The binder covers a mixed surface on a YolD-like family protein from Paenibacillaceae. A helix rich in glutamate and aspartate runs along one side of the site. Beside it lies a patch of leucine, alanine, phenylalanine and methionine side chains, with arginines at its edge.

The target sequence is: MKMMNVAKRPERDESDLEELGDKLGEAKHERSEMLLTVWGKSEVIRGRIVELDANTRKVHVTQFGGEMVKIPFMDIMRAENSGA

The starting design is a helical minibinder of 94 residues: SEAERIAREGRAIRRLTAHIKRAVRRAFAGKSPELQRLKERILARLDAFLARALRDPDVSFDRFIGFIHMLDDVAEERGVPLGLSRLLAEAMQQ

The predicted pose of the binder on its target:
């Protein structure tokens, strides 16, 4: 169990987290391309949600060119449709 | 078929709800009054989600999974591991 308060991530508001979970679930279902702002990364991650992994609590994202990244749900600070 | 998948997912959500509520109540048993208020917020959010899912056929199982991730992480940030992701994973393997 991680007991140390060494994480630098800001505290997360419950309503924002509920909205995030809803957005990611909808994006996976609709196969929408998303722009994800991730804690600790300077560049936005752009891709499609391919899996909400129940065992690891990570979100699996396929980027351009097929590269997949796995992002902890709690590290996703903002998610938005890439839009057209 | 899509209809059969939707029906299975709905049944799974309803079956899992009782297990989820029991897990939440057990995890918060004996905790401080502040944490009891967190428990009540979690249960209220679960009830609201389920009410929305009943009224809105576009609420997918993927949105339910996202919701469960949120509940687990919210509680774990306050030192109360719920294990809902594990419950969900076990149910999906069956």
């Amino acid at each position: 169990m991680k007991m140390m308060n060494v994480a630098k991530r800001p505290e997360r508001d419950e309503s924002d987290l509920e909205e995030l979970g809803d957005k990611l679930g909808e994006a996976k279902h609709e196969r929408s391309e998303m722009l994800l702002t991730v804690w600790g990364k300077s560049e936005v991650i752009r891709g499609r949600i391919v899996e909400l992994d129940a065992n690891t609590r990570k979100v699996h994202v396929t980027q351009f060119g097929g590269e997949m990244v796995k992002i902890p749900f709690m590290d996703i600070m903002r998610a938005e449709n890439s839009g057209a | 078929s899509e209809a059969e998948r939707i029906a299975r997912e709905g049944r799974a959500i309803r079956r899992l709800t009782a297990h989820i509520k029991r897990a939440v109540r057990r995890a918060f048993a004996g905790k401080s009054p502040e944490l009891q208020r967190l428990k009540e917020r979690i249960l209220a959010r679960l009830d609201a989600f389920l009410a929305r899912a009943l009224r809105d056929p576009d609420v997918s199982f993927d949105r339910f999974i996202g919701f469960i991730h949120m509940l687990d992480d919210v509680a774990e940030e306050r030192g109360v591991p719920l294990g809902l992701s594990r419950l969900l994973a076990e149910a999906m393997q069956q």

All structures here, and the direction of every change in binding, are computed predictions that no measurement has confirmed. Binder helix 3 supplies most of the starting interface, while helix 2 offers arginines to the acidic target helix and helix 4 rests against a target loop. Each mutant is made from, and compared with, the best design so far, called the reference.

The first mutant combines R41->Y in helix 2 with A89->V in helix 4, and it comes out behind in the prediction. In the reference, binder R41 forms a salt bridge with target E14, and binder A89 only grazes target A54 and N55. The mutant cannot be placed reliably on the target. Either the lost charge or the added bulk could be responsible.

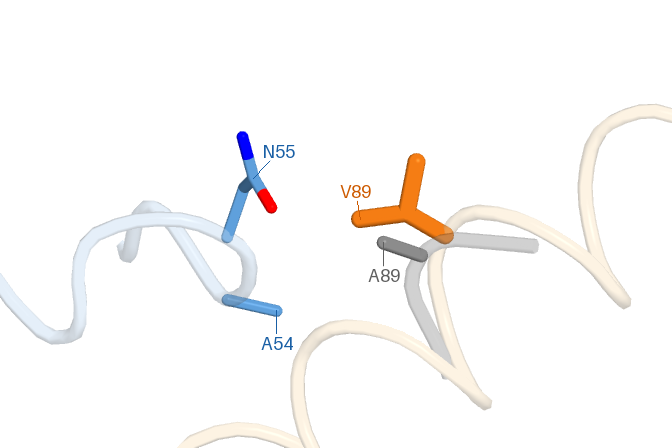
Binder swap A89->V beside target A54 and N55, with the old side chain in gray, the new one in orange and the target residues in blue. Dashes in these pictures mark polar contacts in a single prediction; the text goes by what most predictions agree on, which may be fewer bonds.

D73->Y, in helix 3, is predicted to diminish binding sharply. The binder's aspartate pairs with target R57 and lies against target M74, while the tyrosine version has no dependable bound structure. A large neutral ring probably fits poorly where a small acid meets an arginine.

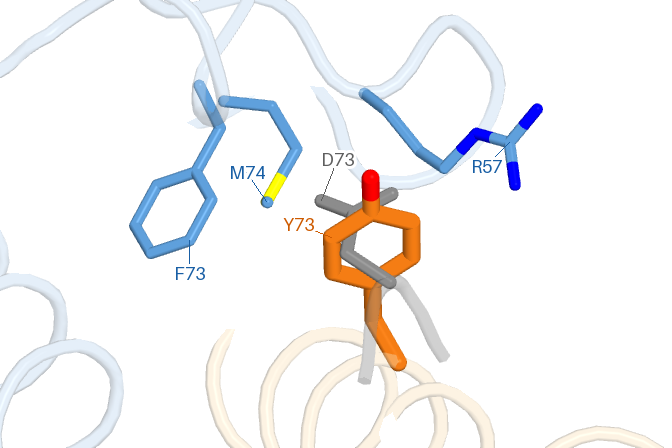
Binder swap D73->Y with target R57, F73 and M74.

With R45->I, in helix 2, predicted affinity decreases steeply. Binder R45 lies along target E14, forms salt bridges with E14 and E18, and hydrogen-bonds to S15. Isoleucine can supply neither the charge nor the hydrogen bond, which may explain the loss in this design, although the mutant's placement is uncertain.

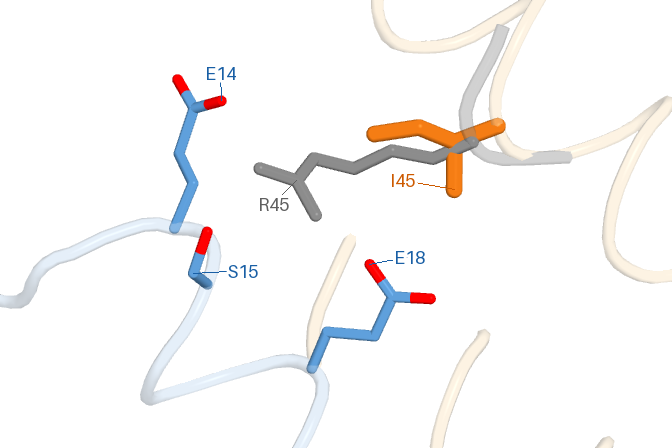
R45->I laid onto the reference pose, with target E14, S15 and E18.

H69->R, in helix 3, is expected to hurt binding badly. Binder H69 nestles among target L52, A54, R57 and F73, and it both touches D53 and hydrogen-bonds to its backbone. No trustworthy pose emerges for the arginine. A long, positive side chain is plausibly unwelcome in a partly nonpolar pocket that already has an arginine in its wall.

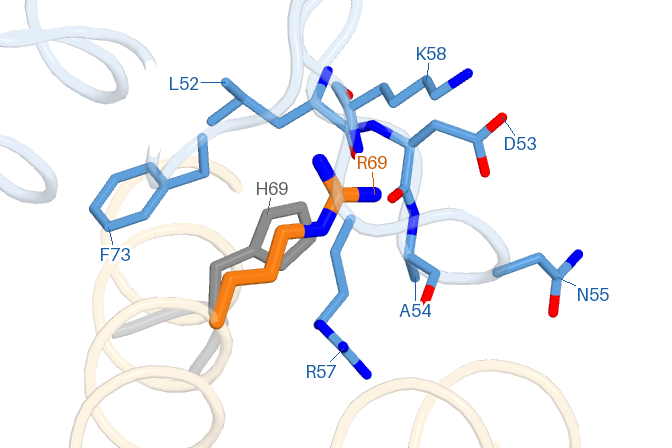
H69->R laid onto the reference pose, with target residues including L52, D53, A54, R57 and F73.

R45->H falls far behind the reference in silico. Histidine is shorter than arginine and mostly uncharged at neutral pH, so it is unlikely to keep the salt bridges to target E14 and E18. This is an inference, since the mutant's binding mode is unresolved.

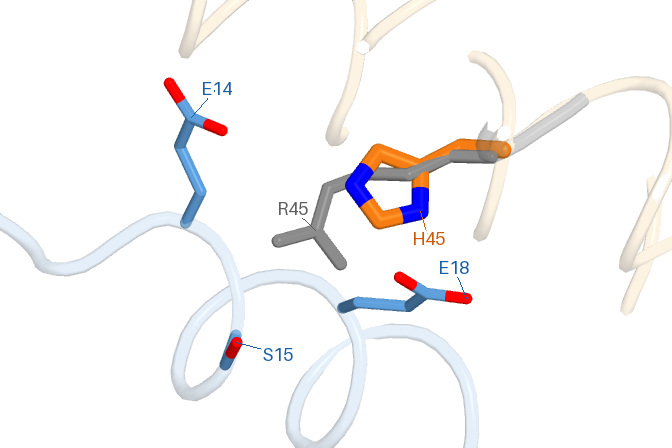
R45->H superimposed on the reference pose, near target E14, S15 and E18.

V74->K, in helix 3, is predicted to diminish binding greatly. Binder V74 sits against target E14, so a lysine might seem to offer a salt bridge, yet no convincing complex results. The position may need a compact nonpolar side chain. Being near an acid does not ensure that a base has room to pair with it.

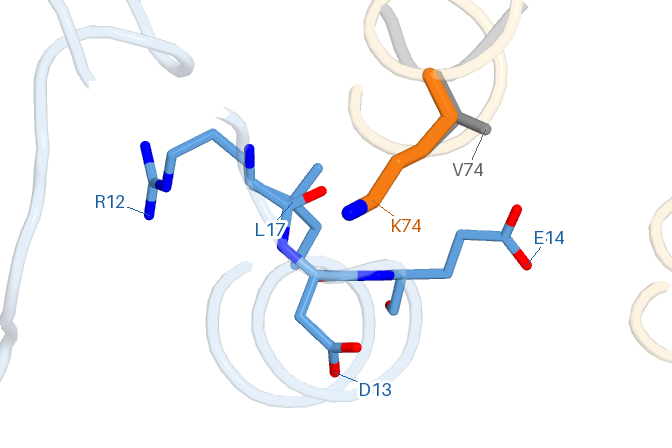
V74->K laid onto the reference pose, with target R12, D13, E14 and L17.

R63->S, also in helix 3, underperforms by a wide margin in silico. Binder R63 pairs with target D22 and stretches across G25 and E26. The mutant's contacts cannot be read with confidence, but serine is probably too short to cover this stretch, and it is less favorable in a helix.

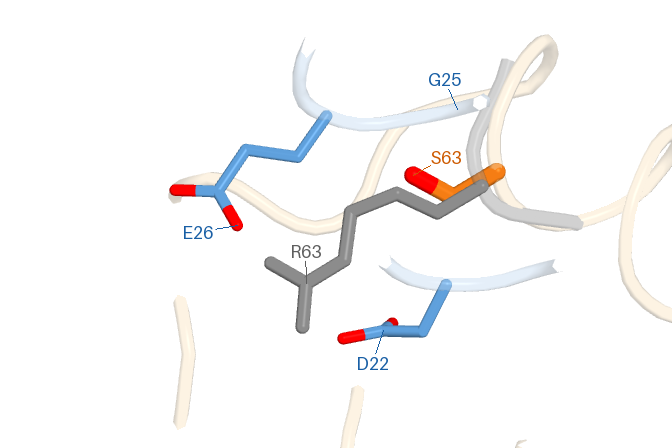
R63->S superimposed on the reference pose, with target D22, G25 and E26.

H69->F is predicted to boost binding greatly. Phenylalanine touches the same target residues as histidine, namely L52, D53, A54, R57 and F73, but gives up the hydrogen bond to the D53 backbone. The likely lesson is that a nonpolar ring among leucine, alanine and phenylalanine is worth more than that bond. Elsewhere, binder D62 gains contact with target H29, binder A89 settles against target A54 and N55, and binder R45 loses its hydrogen bond to target S15. This mutant replaces the starting design as the reference.

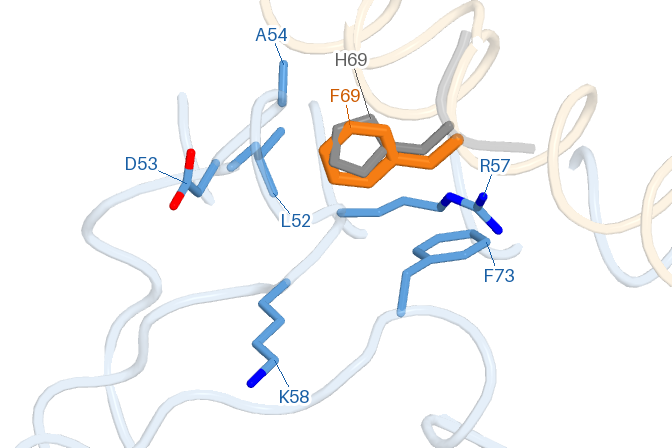
H69->F among target L52, D53, A54, R57, K58 and F73.

The mutant with I20->F in helix 1 and A48->R in helix 2 comes out ahead in the prediction. Neither position makes lasting contact with the target, before or after. Binder L88 picks up contact with target A54, and binder R63 loses its salt bridge to target D22. These shifts do not explain the gain, and neither swap can be credited alone. Both are carried into the new reference.

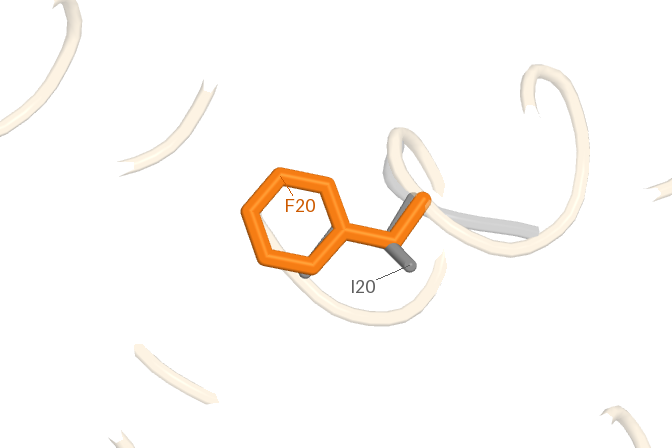
Binder swap I20->F, with no target residue near enough to be drawn.

With R63->Q, predicted affinity increases. In the current reference, binder R63 leans on target E26 and pairs with its charge. Glutamine instead hydrogen-bonds to target D22 and lies across D22, G25 and E26, while binder F67 gains contact with target E18. Taken with the serine result, this suggests that reach and a well-placed polar group matter more here than positive charge. Q63 joins the reference.

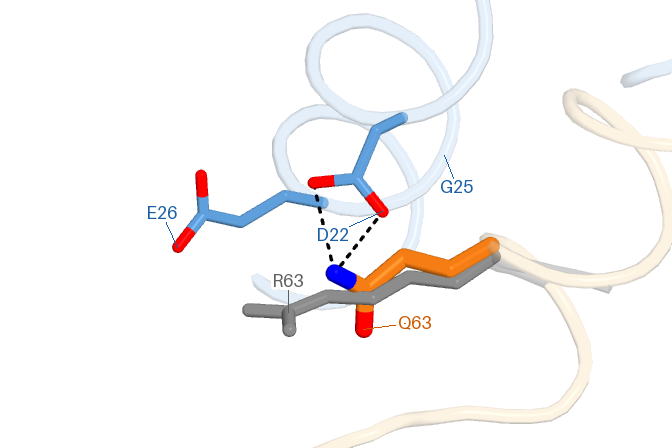
R63->Q against target D22, G25 and E26.

F69->D is expected to hurt binding severely. It removes the ring that fills the pocket around target L52, A54 and F73, and no reliable pose remains. Although target R57 is close, burying a small carboxylate among nonpolar groups probably costs more than a salt bridge could repay.

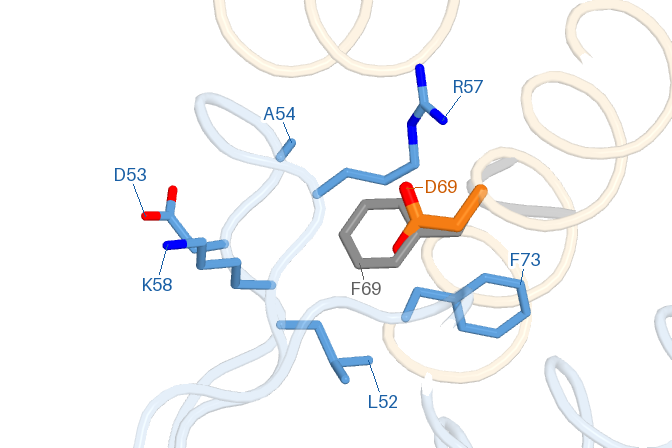
F69->D laid onto the reference pose, with target L52, D53, A54, R57, K58 and F73.

S60->T, in the loop before helix 3, leaves predicted affinity about the same. Both side chains rest on target H29, and the extra methyl group finds no new partner. The reference keeps serine.

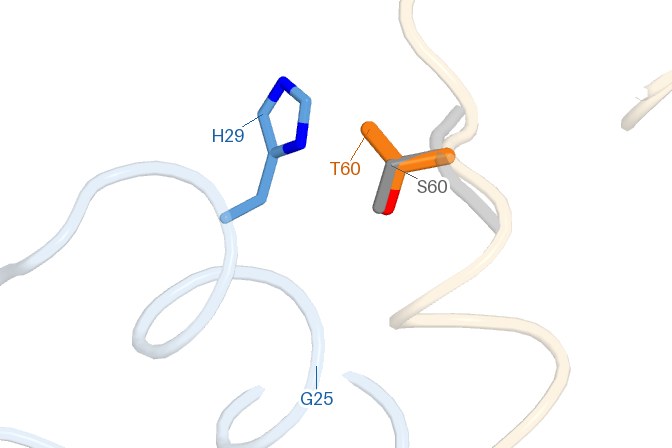
S60->T near target G25 and H29.

Together, R45->Y and F69->I underperform in silico. Binder Y45 touches and hydrogen-bonds to target E14 but lacks the arginine's salt bridges. Binder I69 stays in the pocket, though it no longer reaches target D53. Binder R48 gains a salt bridge to target E18, and binder S85 a hydrogen bond to the backbone of target A54. Against that, binder F67 leaves target E18, and binder L88 and A89 leave A54. This mutant alone cannot tell us which swap carries the cost.

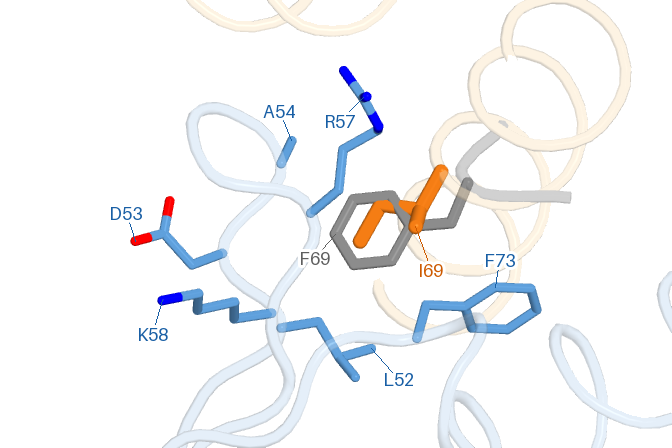
F69->I among target L52, D53, A54, R57, K58 and F73.

D72->S, in helix 3, comes out far behind in the prediction. In the reference, binder D72 lies against target R57 and forms a salt bridge with it. The serine mutant has no well-defined place on the target. Because R57 also lines the pocket for binder F69, an acid here may both balance its charge and hold it in position.

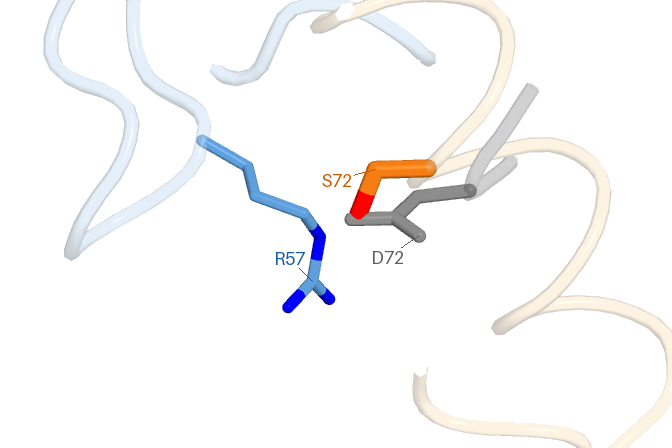
D72->S beside target R57.

G10->K in helix 1 with M92->Q in helix 4 makes no clear difference to predicted binding. Neither original residue engages the target steadily. The lysine does not either, and the glutamine only brushes target A54. Neither swap is kept.

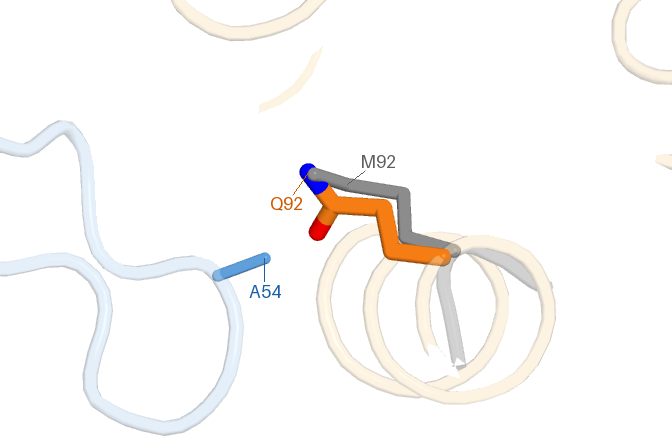
M92->Q near target A54.

R45->A comes out level with the reference in the prediction. Alanine gives up the packing on target E14 and the salt bridges to E14 and E18, with no steady contact in their place. The contacts do not explain this tolerance, given how isoleucine and histidine fare in the starting design. Perhaps the improved interface depends less on this arginine, or alanine's preference for helices offsets the loss. The reference retains R45.

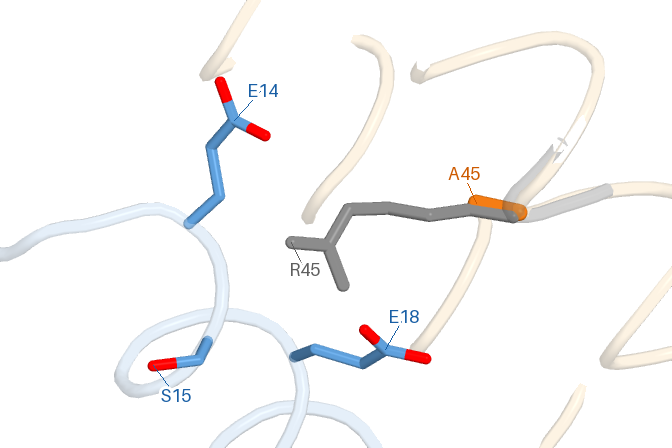
R45->A with target E14, S15 and E18.

Combining R41->W in helix 2 with D62->E in helix 3 leaves predicted binding roughly unchanged. The tryptophan lies against target E14 in place of a salt bridge. The glutamate keeps the aspartate's contacts with target G25, K28 and H29, including the salt bridge to K28, and adds a hydrogen bond to H29. Meanwhile, binder R45 loses its salt bridge to target E14, and binder F67 its contact with target E18. Gains and losses may cancel, and neither swap is carried forward.

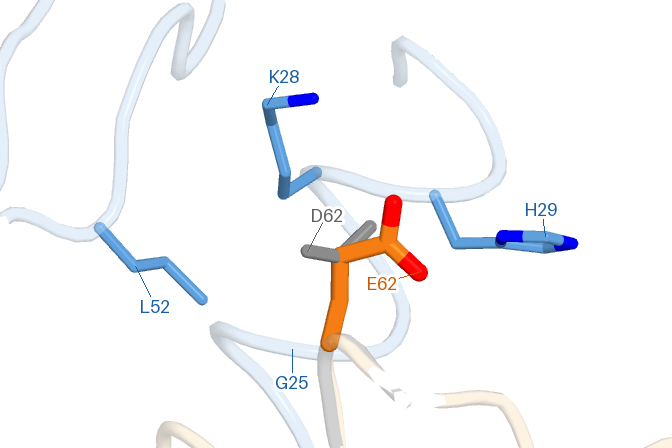
D62->E with target G25, K28, H29 and L52.

R45->Y on its own is expected neither to help nor to hurt appreciably. Tyrosine lies across target E14 and E18 and hydrogen-bonds to E14, while binder F67 loses contact with E18. The reference stays as it is. Since this swap is neutral alone, the earlier loss with R45->Y and F69->I points to the isoleucine, whose branched shape probably fills the pocket less well than a ring.

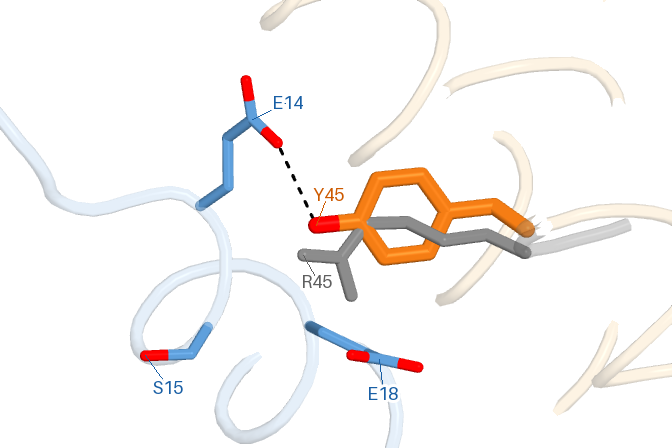
R45->Y beside target E14, S15 and E18.

With R45->H and the helix 4 swap S85->E, predicted affinity decreases sharply. Histidine makes only a hydrogen bond to target E14. Binder E85 keeps the serine's contact with target A54 and adds a salt bridge to target R57, but binder D72 no longer packs against R57, nor binder F67 against target E18. The new acid may compete with D72, or the histidine may be harmful, as it is in the starting design. The two effects cannot be separated, but an added salt bridge clearly does not guarantee a gain.

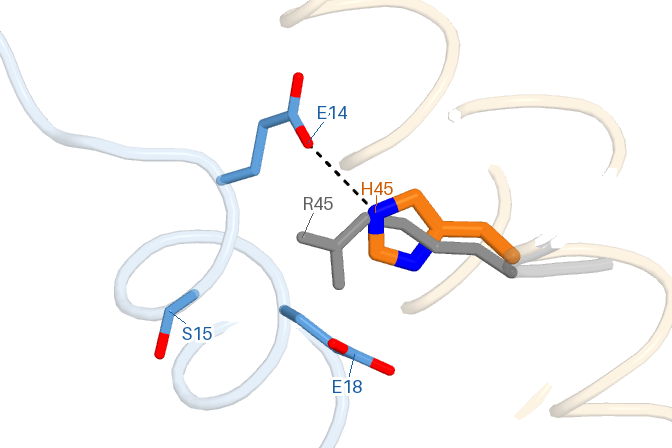
R45->H with target E14, S15 and E18.

The best design overall carries H69->F, I20->F, A48->R and R63->Q. It comes out far ahead of the start in the prediction, and its interface is modelled with confidence.

Its sequence is: SEAERIAREGRAIRRLTAHFKRAVRRAFAGKSPELQRLKERILARLDRFLARALRDPDVSFDQFIGFIFMLDDVAEERGVPLGLSRLLAEAMQQ

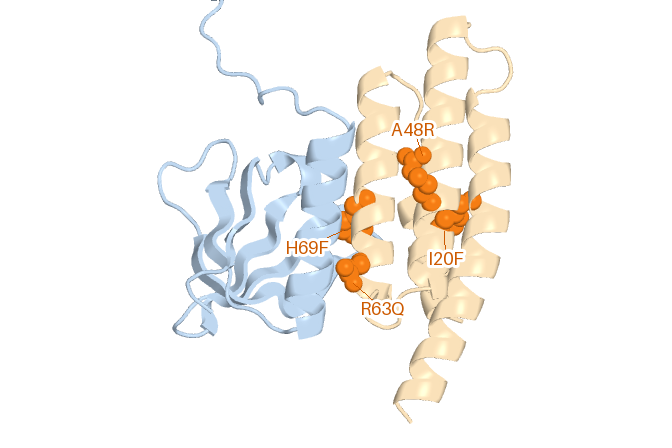
The whole final complex, with the target in pale blue, the binder in pale orange and the side chains that differ from the start as orange spheres.

Against this target, the predictions favor a binder anchored by helix 3. Binder position 69 does best with a nonpolar aromatic ring in the pocket of target L52, D53, A54, R57 and F73, with binder I65 and M70 packing nearby. Small acids are favored at binder positions 72 and 73, around target R57 and M74. At binder position 63, glutamine suits the stretch from target D22 to E26 better than arginine, and at position 74 the compact valine is preferred to lysine.

Along the acidic target helix, binder R41, R45 and R52 supply complementary charge, though the improved design accepts alanine or tyrosine at position 45. Binder position 60 takes serine or threonine, and W41 with E62 is tolerated as a pair. The predictions disfavor a charge of either sign at binder position 69, serine at 63 or 72, and tyrosine at 73. They also argue against isoleucine or histidine at 45, and suggest caution about placing another acid next to target R57.